# An antibody Fv against acyl carrier protein, side chain by side chain

The binder covered a largely acidic patch of acyl carrier protein from Bdellovibrio bacteriovorus: a helix near the N terminus, the short loop after it, and parts of neighbouring helices. All structures and binding outcomes here were predicted by computer, and none was measured.

Target sequence: MAIHPKVKDIIVEQLGVDPDKVKAEASFIDDLGADSLDIVELVMAMEEEFDLEIPDEDAEKLKTVQDVASYLEKKGKA

Starting design: VH: QVQLVQSGAEVKKPGASVKVSCKAFGYTSTRQFMHWVRQAPGQGLEWVGWIFPHNGKTNYAQKFQGRVTMTRDTSISTAYMELSRLRSDDTAVYYCARSSYLLSTPHIWGQGTMVTVSS VL: DIQMTQSPSSVSASVGDRVTIACRASESIEYYLNWYQQRPGKAPQLLIYAADNLASGVPSRFSGSGSGTDFTLTINSLQPEDFATYYCQQMFKSPLTFGGGTKLEIK

This is the structural model for those sequences.
């Protein structure tokens, strides 16, 4: 399960976790220790890095690393 | 550019504690890890742990768990490492290193703080 | 813990030589590997991050390669200032362990 390096880097930097914790199935809240503000800031960092907008209704569905990776792939960004 | 300045050398007796400070000058972000790395005389580098200043989260090497505490004061851009119940094999230069680049890589290093533990 | 094994532990070389230093991880660390240079009495300095990326200001005679468990630092055309100790460090899983070091000495 390959995660785009930029996605992993953003998650590591925003949440303060080691790369080995950033697995596709990892939940931001349950596994990576994010709170709701962290998620907002994570989404904003993804928007900036990949030059896209993520509507709030889409952002609410991004619970795992794979959800973010799949979303970016669907938008042709990663 | 960013510089890290550490507190001065310390001489301690076994059983004491030491607290080393590391102040950052220049542009910094609270989402840059501060690593602590030590080097015993004539030996290699040993990772002690990191602190994530944004939320104060820490991660310590198992051998230091229970004896090390890393803290920060973001208002003065300073990180701290305290090591308790010192023993002679804790004698080392202690470095702080702030992350840059991909994946929290230690990039900017402080000058090091010599901590000597002797009877 | 991920053990990092460097080889050789020391090497003697002349100015102008090409030197290769190896670093092996006890389990896959993907590409999460840094190289550092340390001169006597000085703090380490970052040379290479993420296996093969040259840090800013580092001369192009330094290069890194590898992924998984086997990594190499190469120094082309050694200069007098390159005689130092070199360390690898894995950044994949805490504790973020260093290799034992390779001392590069002038022949």
């Amino acid at each position: 399960m390959a995660i785009h390096p930029k996605v992993k880097d953003i998650i590591v930097e925003q949440l303060g976790v080691d790369p080995d914790k950033v697995k596709a199935e990892a939940s931001f809240i349950d596994d990576l220790g994010a709170d709701s503000l962290d998620i907002v800031e994570l989404v904003m960092a993804m928007e900036e890095e990949f030059d896209l907008e993520i509507p709030d209704e889409d952002a609410e569905k991004l619970k795992t690393v794979q959800d973010v990776a799949s979303y970016l792939e669907k938008k042709g960004k990663a | 550019q960013v510089q890290l300045v550490q507190s001065g050398a310390e001489v301690k007796k076994p059983g004491a504690s030491v607290k080393v400070s590391c102040k950052a000058f220049g542009y910094t972000s609270t989402r840059q890890f501060m690593h602590w790395v030590r080097q015993a005389p004539g030996q290699g580098l040993e990772w002690v742990g990191w602190i994530f200043p944004h939320n104060g989260k820490t991660n310590y090497a198992q051998k230091f768990q229970g004896r090390v505490t890393m803290t920060r004061d973001t208002s003065i851009s300073t990180a701290y490492m305290e090591l308790s119940r010192l023993r002679s094999d804790d004698t080392a230069v202690y470095y702080c290193a702030r992350s840059s680049y991909l994946l929290s890589t230690p990039h900017i290093w402080g000058q090091g703080t010599m901590v000597t533990v002797s009877s | 813990d991920i053990q990092m094994t460097q080889s050789p532990s020391s090497v003697s070389a002349s100015v102008g030589d090409r030197v290769t230093i190896a670093c092996r991880a006890s389990e896959s660390i993907e590409y999460y590997l840094n190289w550092y240079q340390q001169r006597p009495g000085k703090a380490p300095q970052l040379l290479i991050y993420a296996a093969d990326n040259l840090a800013s200001g580092v001369p192009s005679r330094f290069s890194g390669s590898g992924s998984g468990t086997d990594f190499t630092l190469t120094i082309n055309s050694l200069q007098p200032e390159d005689f130092a100790t070199y360390y690898c460090q894995q950044m994949f899983k805490s504790p973020l362990t260093f290799g034992g070091g390779t001392k590069l000495e002038i022949k």

HC and LC mark the binder's heavy and light chains, each numbered sequentially rather than by an antibody scheme. Every variant was made from the running best, initially the starting design, and compared with it.

## The target's loop and its flanks

The first variant combined HC F to H at position 33, HC F to N at position 52 and LC F to K at position 92. HC F33 had rested against target V12 and G16, HC F52 against target E13 through G16, and LC F92 against target P19 and D20. The result was a large predicted loss, with no reliable bound arrangement. Replacing three phenyl rings with polar groups probably removed useful packing, though no single substitution could be blamed.

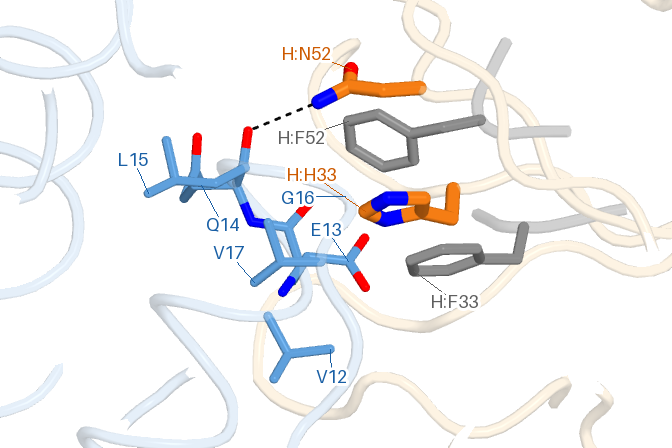
HC F to H at position 33 and F to N at position 52 beside target V12 through V17, with old side chains gray, new ones orange and target residues blue. The close-ups each come from a single predicted structure, whose polar contacts are dashed; some don't hold up in repeat predictions, and the text doesn't count them.

LC K to H at position 93 changed a residue that lay against target D20. Predicted affinity decreased, and the new contacts were uncertain. Histidine is shorter and mostly neutral, so it may have complemented the aspartate less well.

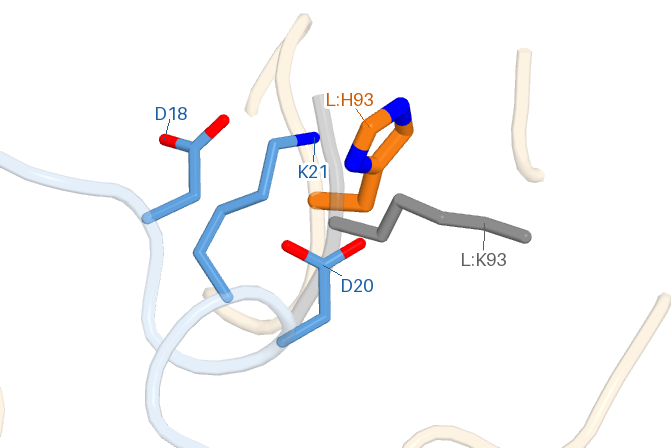
LC K to H at position 93, near target D18, D20 and K21.

Three HC substitutions came together: F to I at position 52, N to F at position 55 and L to R at position 102. The old residues had, respectively, covered target E13 through G16, grazed L15 and leaned on D9. This variant came out far behind in the prediction and could not be placed reliably. Arginine might seem suited to acidic neighbours, but any attraction apparently failed to offset the combined changes in shape.

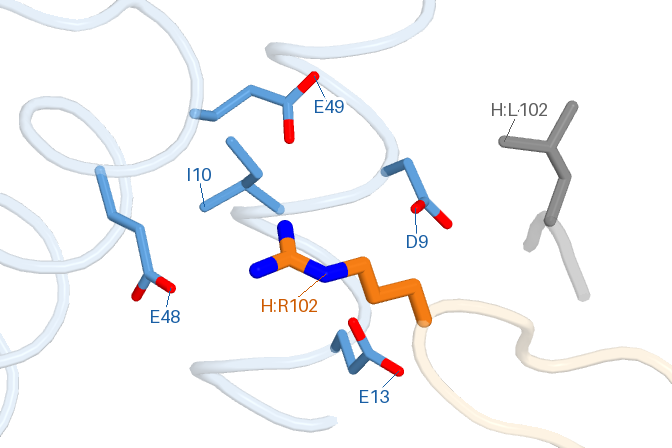
HC L to R at position 102, overlaid on the earlier pose near target D9, I10, E13 and E49.

LC F to Q at position 92 replaced the ring that touched target P19 and D20, at a residue also joined to D20 by a backbone-to-backbone hydrogen bond. Predicted affinity was essentially unchanged. Glutamine kept that bond and the D20 packing, while hydrogen bonds from HC R31 to target Q14 and HC K57 to target L15 dropped out. The ring seemed dispensable, but the substitution was not kept.

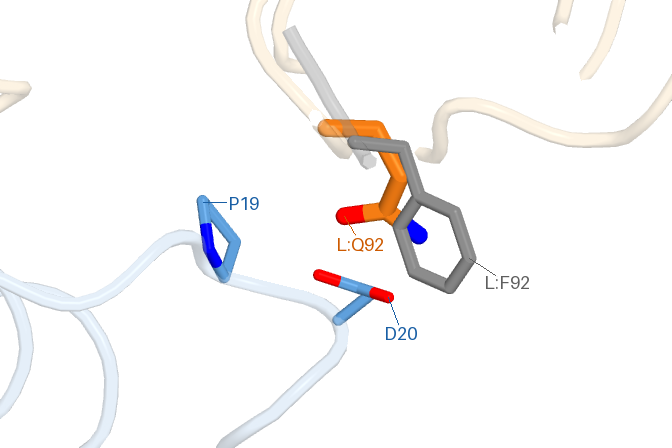
LC F to Q at position 92, beside target P19 and D20.

LC F to I at position 92 exchanged the same ring for a branched aliphatic group. The prediction again came out level, and phenylalanine stayed. Isoleucine retained only the backbone bond to target D20, and HC K57 again lost its bond to target L15. Together, these two variants suggested that the main chain did the useful work here.

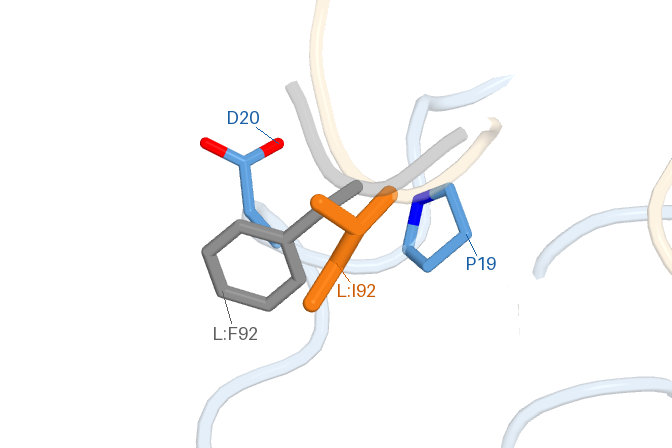
LC F to I at position 92, beside target P19 and D20.

## Polar contacts from CDR-H1 and CDR-H2

HC R to G at position 31 removed a side chain that formed a salt bridge with target E41, at a residue that also packed against and hydrogen-bonded to target Q14. Predicted affinity decreased sharply, leaving no dependable pose. Glycine has neither the reach nor the charge to link those sites, which probably explained the loss.

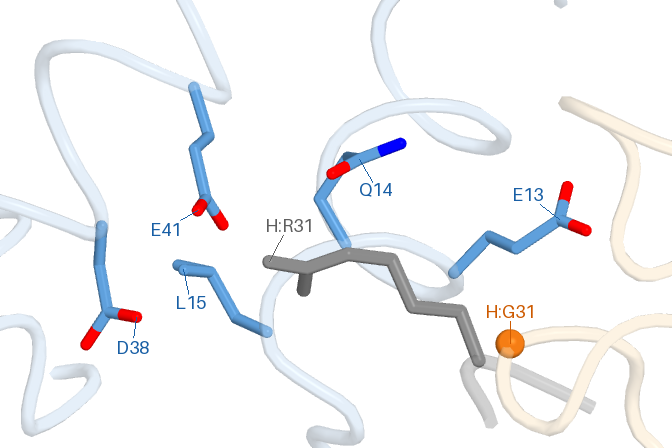
HC R to G at position 31, with target Q14, D38 and E41.

Another variant joined HC R to S at position 31 with LC F to A at position 92 and LC K to Y at position 93. The arginine had engaged target Q14 and E41, and the LC pair target P19 and D20. A large predicted loss followed, with the contacts unresolved. Removing two positive charges near carboxylates was a plausible cause, in line with the single substitutions at HC 31 and LC 93.

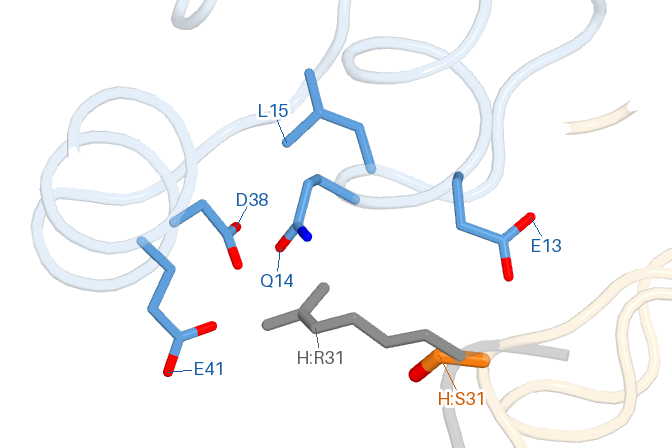
HC R to S at position 31, with target Q14, D38 and E41.

HC K to F at position 57 replaced a lysine that hydrogen-bonded to the backbone of target L15 and G16. The variant came out behind in the prediction, without a trustworthy pose. Exposed backbone carbonyls favor a hydrogen-bond donor, and the phenyl ring's lack of one probably mattered.

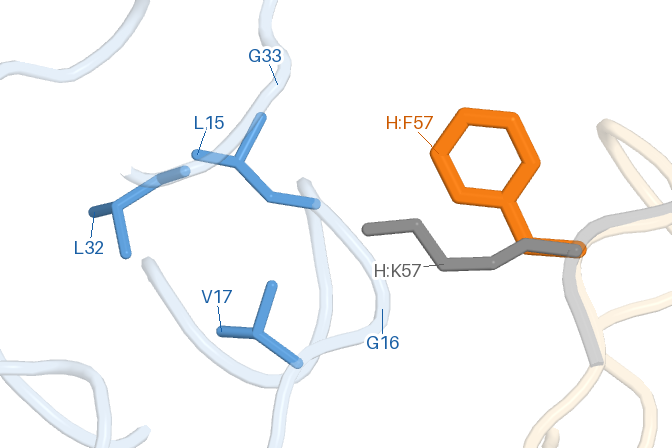
HC K to F at position 57, overlaid on the earlier pose near target L15, G16 and L32.

## CDR-L1 and CDR-H3 along the first helix

LC Y to W at position 32 altered a residue that sat against target K8 and P19 and hydrogen-bonded to K8. This brought a large predicted gain and became the running best. Tryptophan kept both packing contacts without the hydrogen bond. Elsewhere, HC Y101 gained a hydrogen bond to target E49, and HC L102 gained packing on target I10 and a backbone hydrogen bond to E13, while HC F52 lost touch with target Q14. The tyrosine hydroxyl appeared unnecessary, and some of the benefit may have come from a resettled CDR-H3.

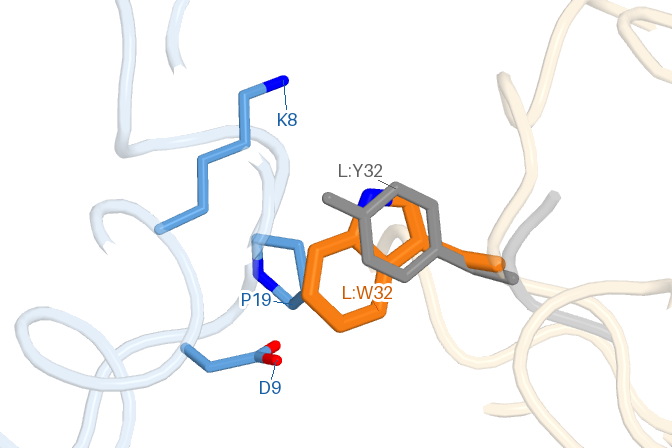
LC Y to W at position 32, beside target K8, D9 and P19.

With LC W32 carried forward, the next variant added HC F to L at position 33, HC S to W at position 104 and LC F to K at position 92. The phenylalanines had contacted target V12 and G16, and P19 and D20, respectively, and the serine had just brushed target V12. Predicted affinity decreased greatly, and no clear pose emerged. Lost aromatic packing or crowding by tryptophan could have contributed.

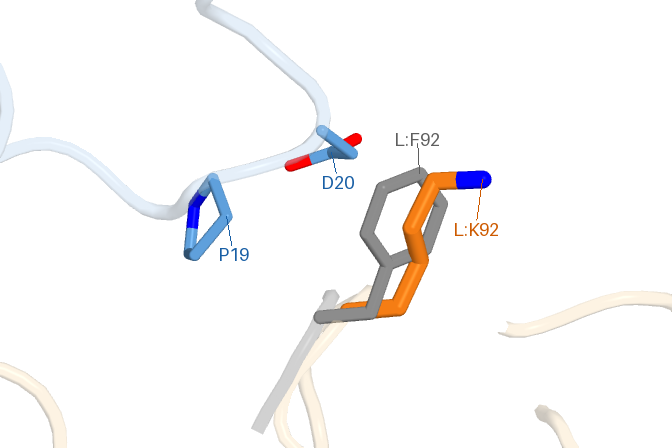
LC F to K at position 92, overlaid on the earlier pose beside target P19 and D20.

HC Y to S at position 101 shortened a residue that packed against and hydrogen-bonded to target E49. The outcome was a predicted loss. Serine only grazed target E13, HC L102 came away from target D9 and I10, and HC F33 left target V12. New contacts from HC H54 to target D38 and LC W32 to target D9 evidently did not compensate.

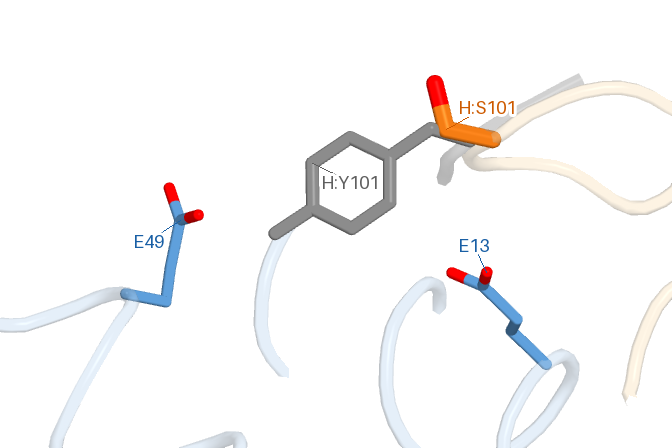
HC Y to S at position 101, near target E13 and E49.

HC Y to L at position 101 replaced the same partner of target E49 with a sizeable nonpolar side chain. It too fell behind in the prediction. Leucine scarcely reached target E13, and HC L102 again lost target D9 and I10. Hydrophobicity alone thus seemed insufficient, and the tyrosine may have helped to position its neighbour.

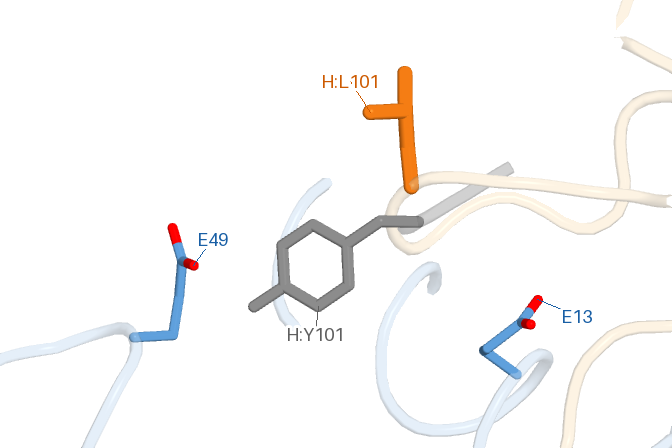
HC Y to L at position 101, near target E13 and E49.

## Across the helix and loop

One variant combined HC R to L at position 31, HC L to G at position 102 and LC F to P at position 92. In the running best, HC R31 touched target E13 and Q14 and formed salt bridges with D38 and E41. HC L102 contacted target D9, I10, E13 and E49, and LC F92 met target P19 and D20. The predicted loss was large and the binding geometry uncertain. Lost charge, lost packing and proline's backbone constraint were all possible causes.

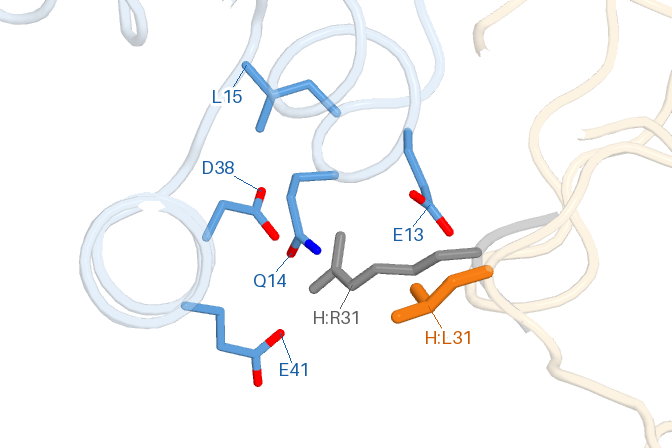
HC R to L at position 31, overlaid on the earlier pose near target Q14, D38 and E41.

LC S to M at position 94 changed a residue that hydrogen-bonded to target D18 through both backbone and side chain. Predicted affinity decreased steeply, with no credible pose. Methionine lacks the hydroxyl and was probably too bulky for this close polar contact.

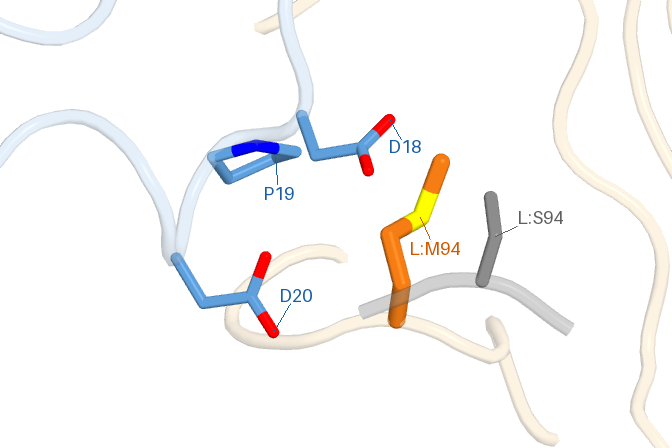
LC S to M at position 94, beside target D18, P19 and D20.

Next came HC F to Y at position 33, HC L to I at position 102 and LC Y to R at position 31. The old residues had, in turn, covered target V12 and G16, lain along the first helix and target E49, and skimmed target P5 and K8. The variant finished far behind in the prediction, its contacts undetermined. Even an added hydroxyl or a shifted branch may have disturbed a close fit, although the arginine could equally have been responsible.

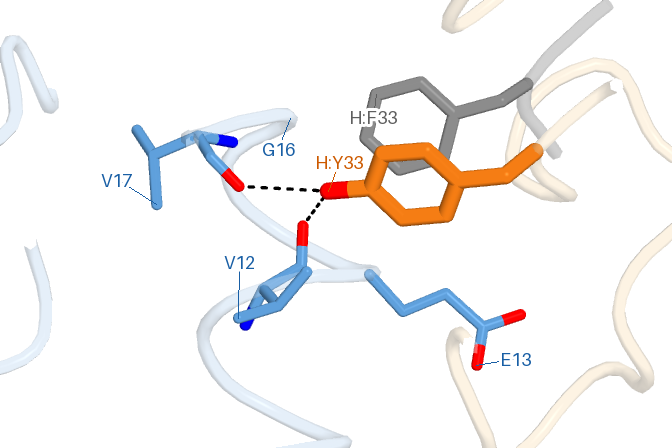
HC F to Y at position 33, near target V12, E13, G16 and V17.

HC F to R at position 52 replaced the ring lying over target E13, L15 and G16. This alone caused a large predicted loss, and the binder had no settled placement. Glycine leaves its backbone open to a flat ring, so a flexible, charged side chain probably fitted poorly despite the nearby glutamate.

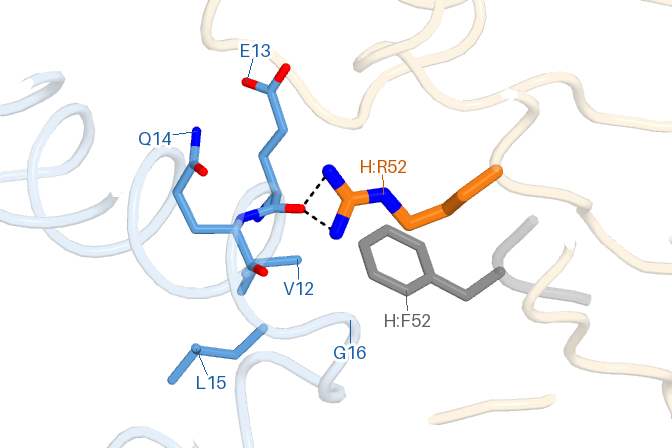
HC F to R at position 52, against target V12 through G16.

Another HC combination comprised F to S at position 33, F to N at position 52 and Y to H at position 101. The phenylalanines had flanked target G16, and the tyrosine had met target E49. Predicted affinity decreased greatly. Serine and histidine made no lasting contact, and asparagine only skimmed target E13 through G16. HC R31 lost its salt bridge to target D38 and HC W50 its hydrogen bond to target D18, while new contacts included HC K57 with the backbone of target G33. The binder seemed to have shifted without the three original rings.

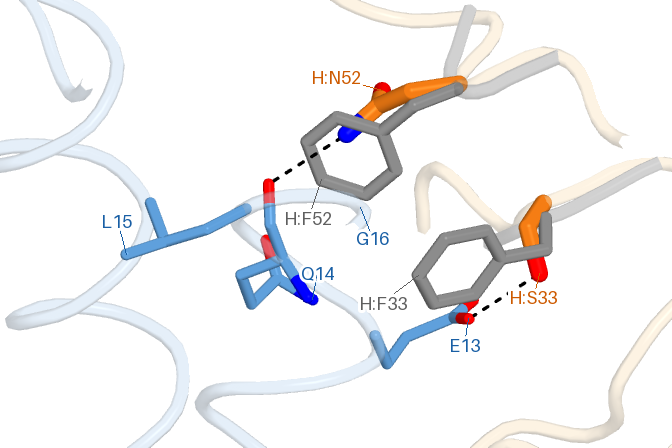
HC F to N at position 52 and F to S at position 33 near target E13 through G16, with the old binder overlaid on the new pose.

## The CDR-H3 and CDR-L1 side of the interface

HC L to E at position 103 and HC T to L at position 105 accompanied LC W to K at position 32. Neither HC residue had a steady target contact in the running best, while LC W32 lay against target K8 and P19. The variant came out ahead in the prediction, and all three substitutions were kept.

LC K32 formed a salt bridge with target D9 and still touched P19. HC E103 made no stable contact, and HC L105 only brushed target E13. HC S100 gained a hydrogen bond to target E13, and HC F33 and F52 added packing on target V17 and Q14, respectively. The hydrogen bonds from HC Y101 to target E49 and HC L102 to target E13 disappeared. The new charge pair was a plausible contributor, but its effect could not be separated from the CDR-H3 changes.

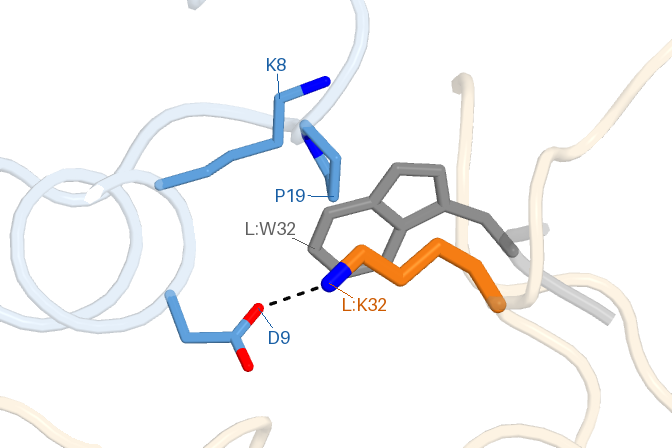
LC W to K at position 32, beside target K8, D9 and P19.

## The whole interface

The best design overall carried HC E103, HC L105 and LC K32. It came out far ahead of the start in the prediction, with a confidently modelled interface.

Final design: VH: QVQLVQSGAEVKKPGASVKVSCKAFGYTSTRQFMHWVRQAPGQGLEWVGWIFPHNGKTNYAQKFQGRVTMTRDTSISTAYMELSRLRSDDTAVYYCARSSYLESLPHIWGQGTMVTVSS VL: DIQMTQSPSSVSASVGDRVTIACRASESIEYKLNWYQQRPGKAPQLLIYAADNLASGVPSRFSGSGSGTDFTLTINSLQPEDFATYYCQQMFKSPLTFGGGTKLEIK

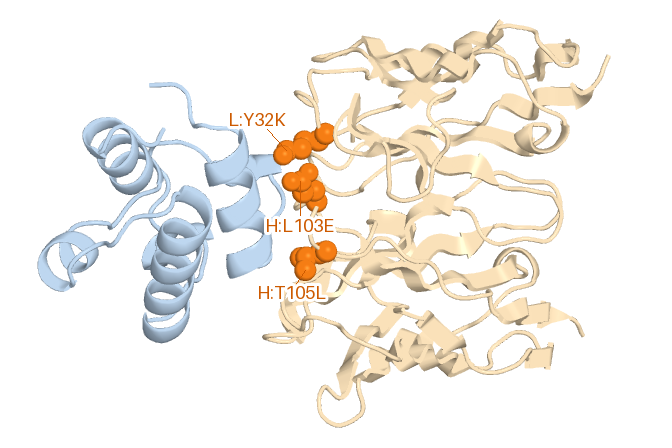
The final complex, with the target pale blue, the binder pale orange and side chains that differ from the start as orange spheres.

The predictions favored an aromatic centre surrounded by well-placed polar groups. Phenylalanines at HC 33 and 52 covered the stretch around target G16, while HC Y101 and L102 lay along the first helix. Target D18 took hydrogen bonds from HC W50, HC N59 and the small LC S94. Positive side chains suited HC 31 facing target D38 and E41, HC 57 facing the loop backbone, and LC 93 beside target D20.

At LC 32, tryptophan was favored over tyrosine, and lysine did better still in company with the two CDR-H3 substitutions. LC 92 tolerated glutamine or isoleucine, both of which kept its backbone bond. The predictions argued against stripping the central rings, removing the positive side chains or putting bulk at LC 94, and against adding charge at a packing position such as HC 52 merely because the target is acidic.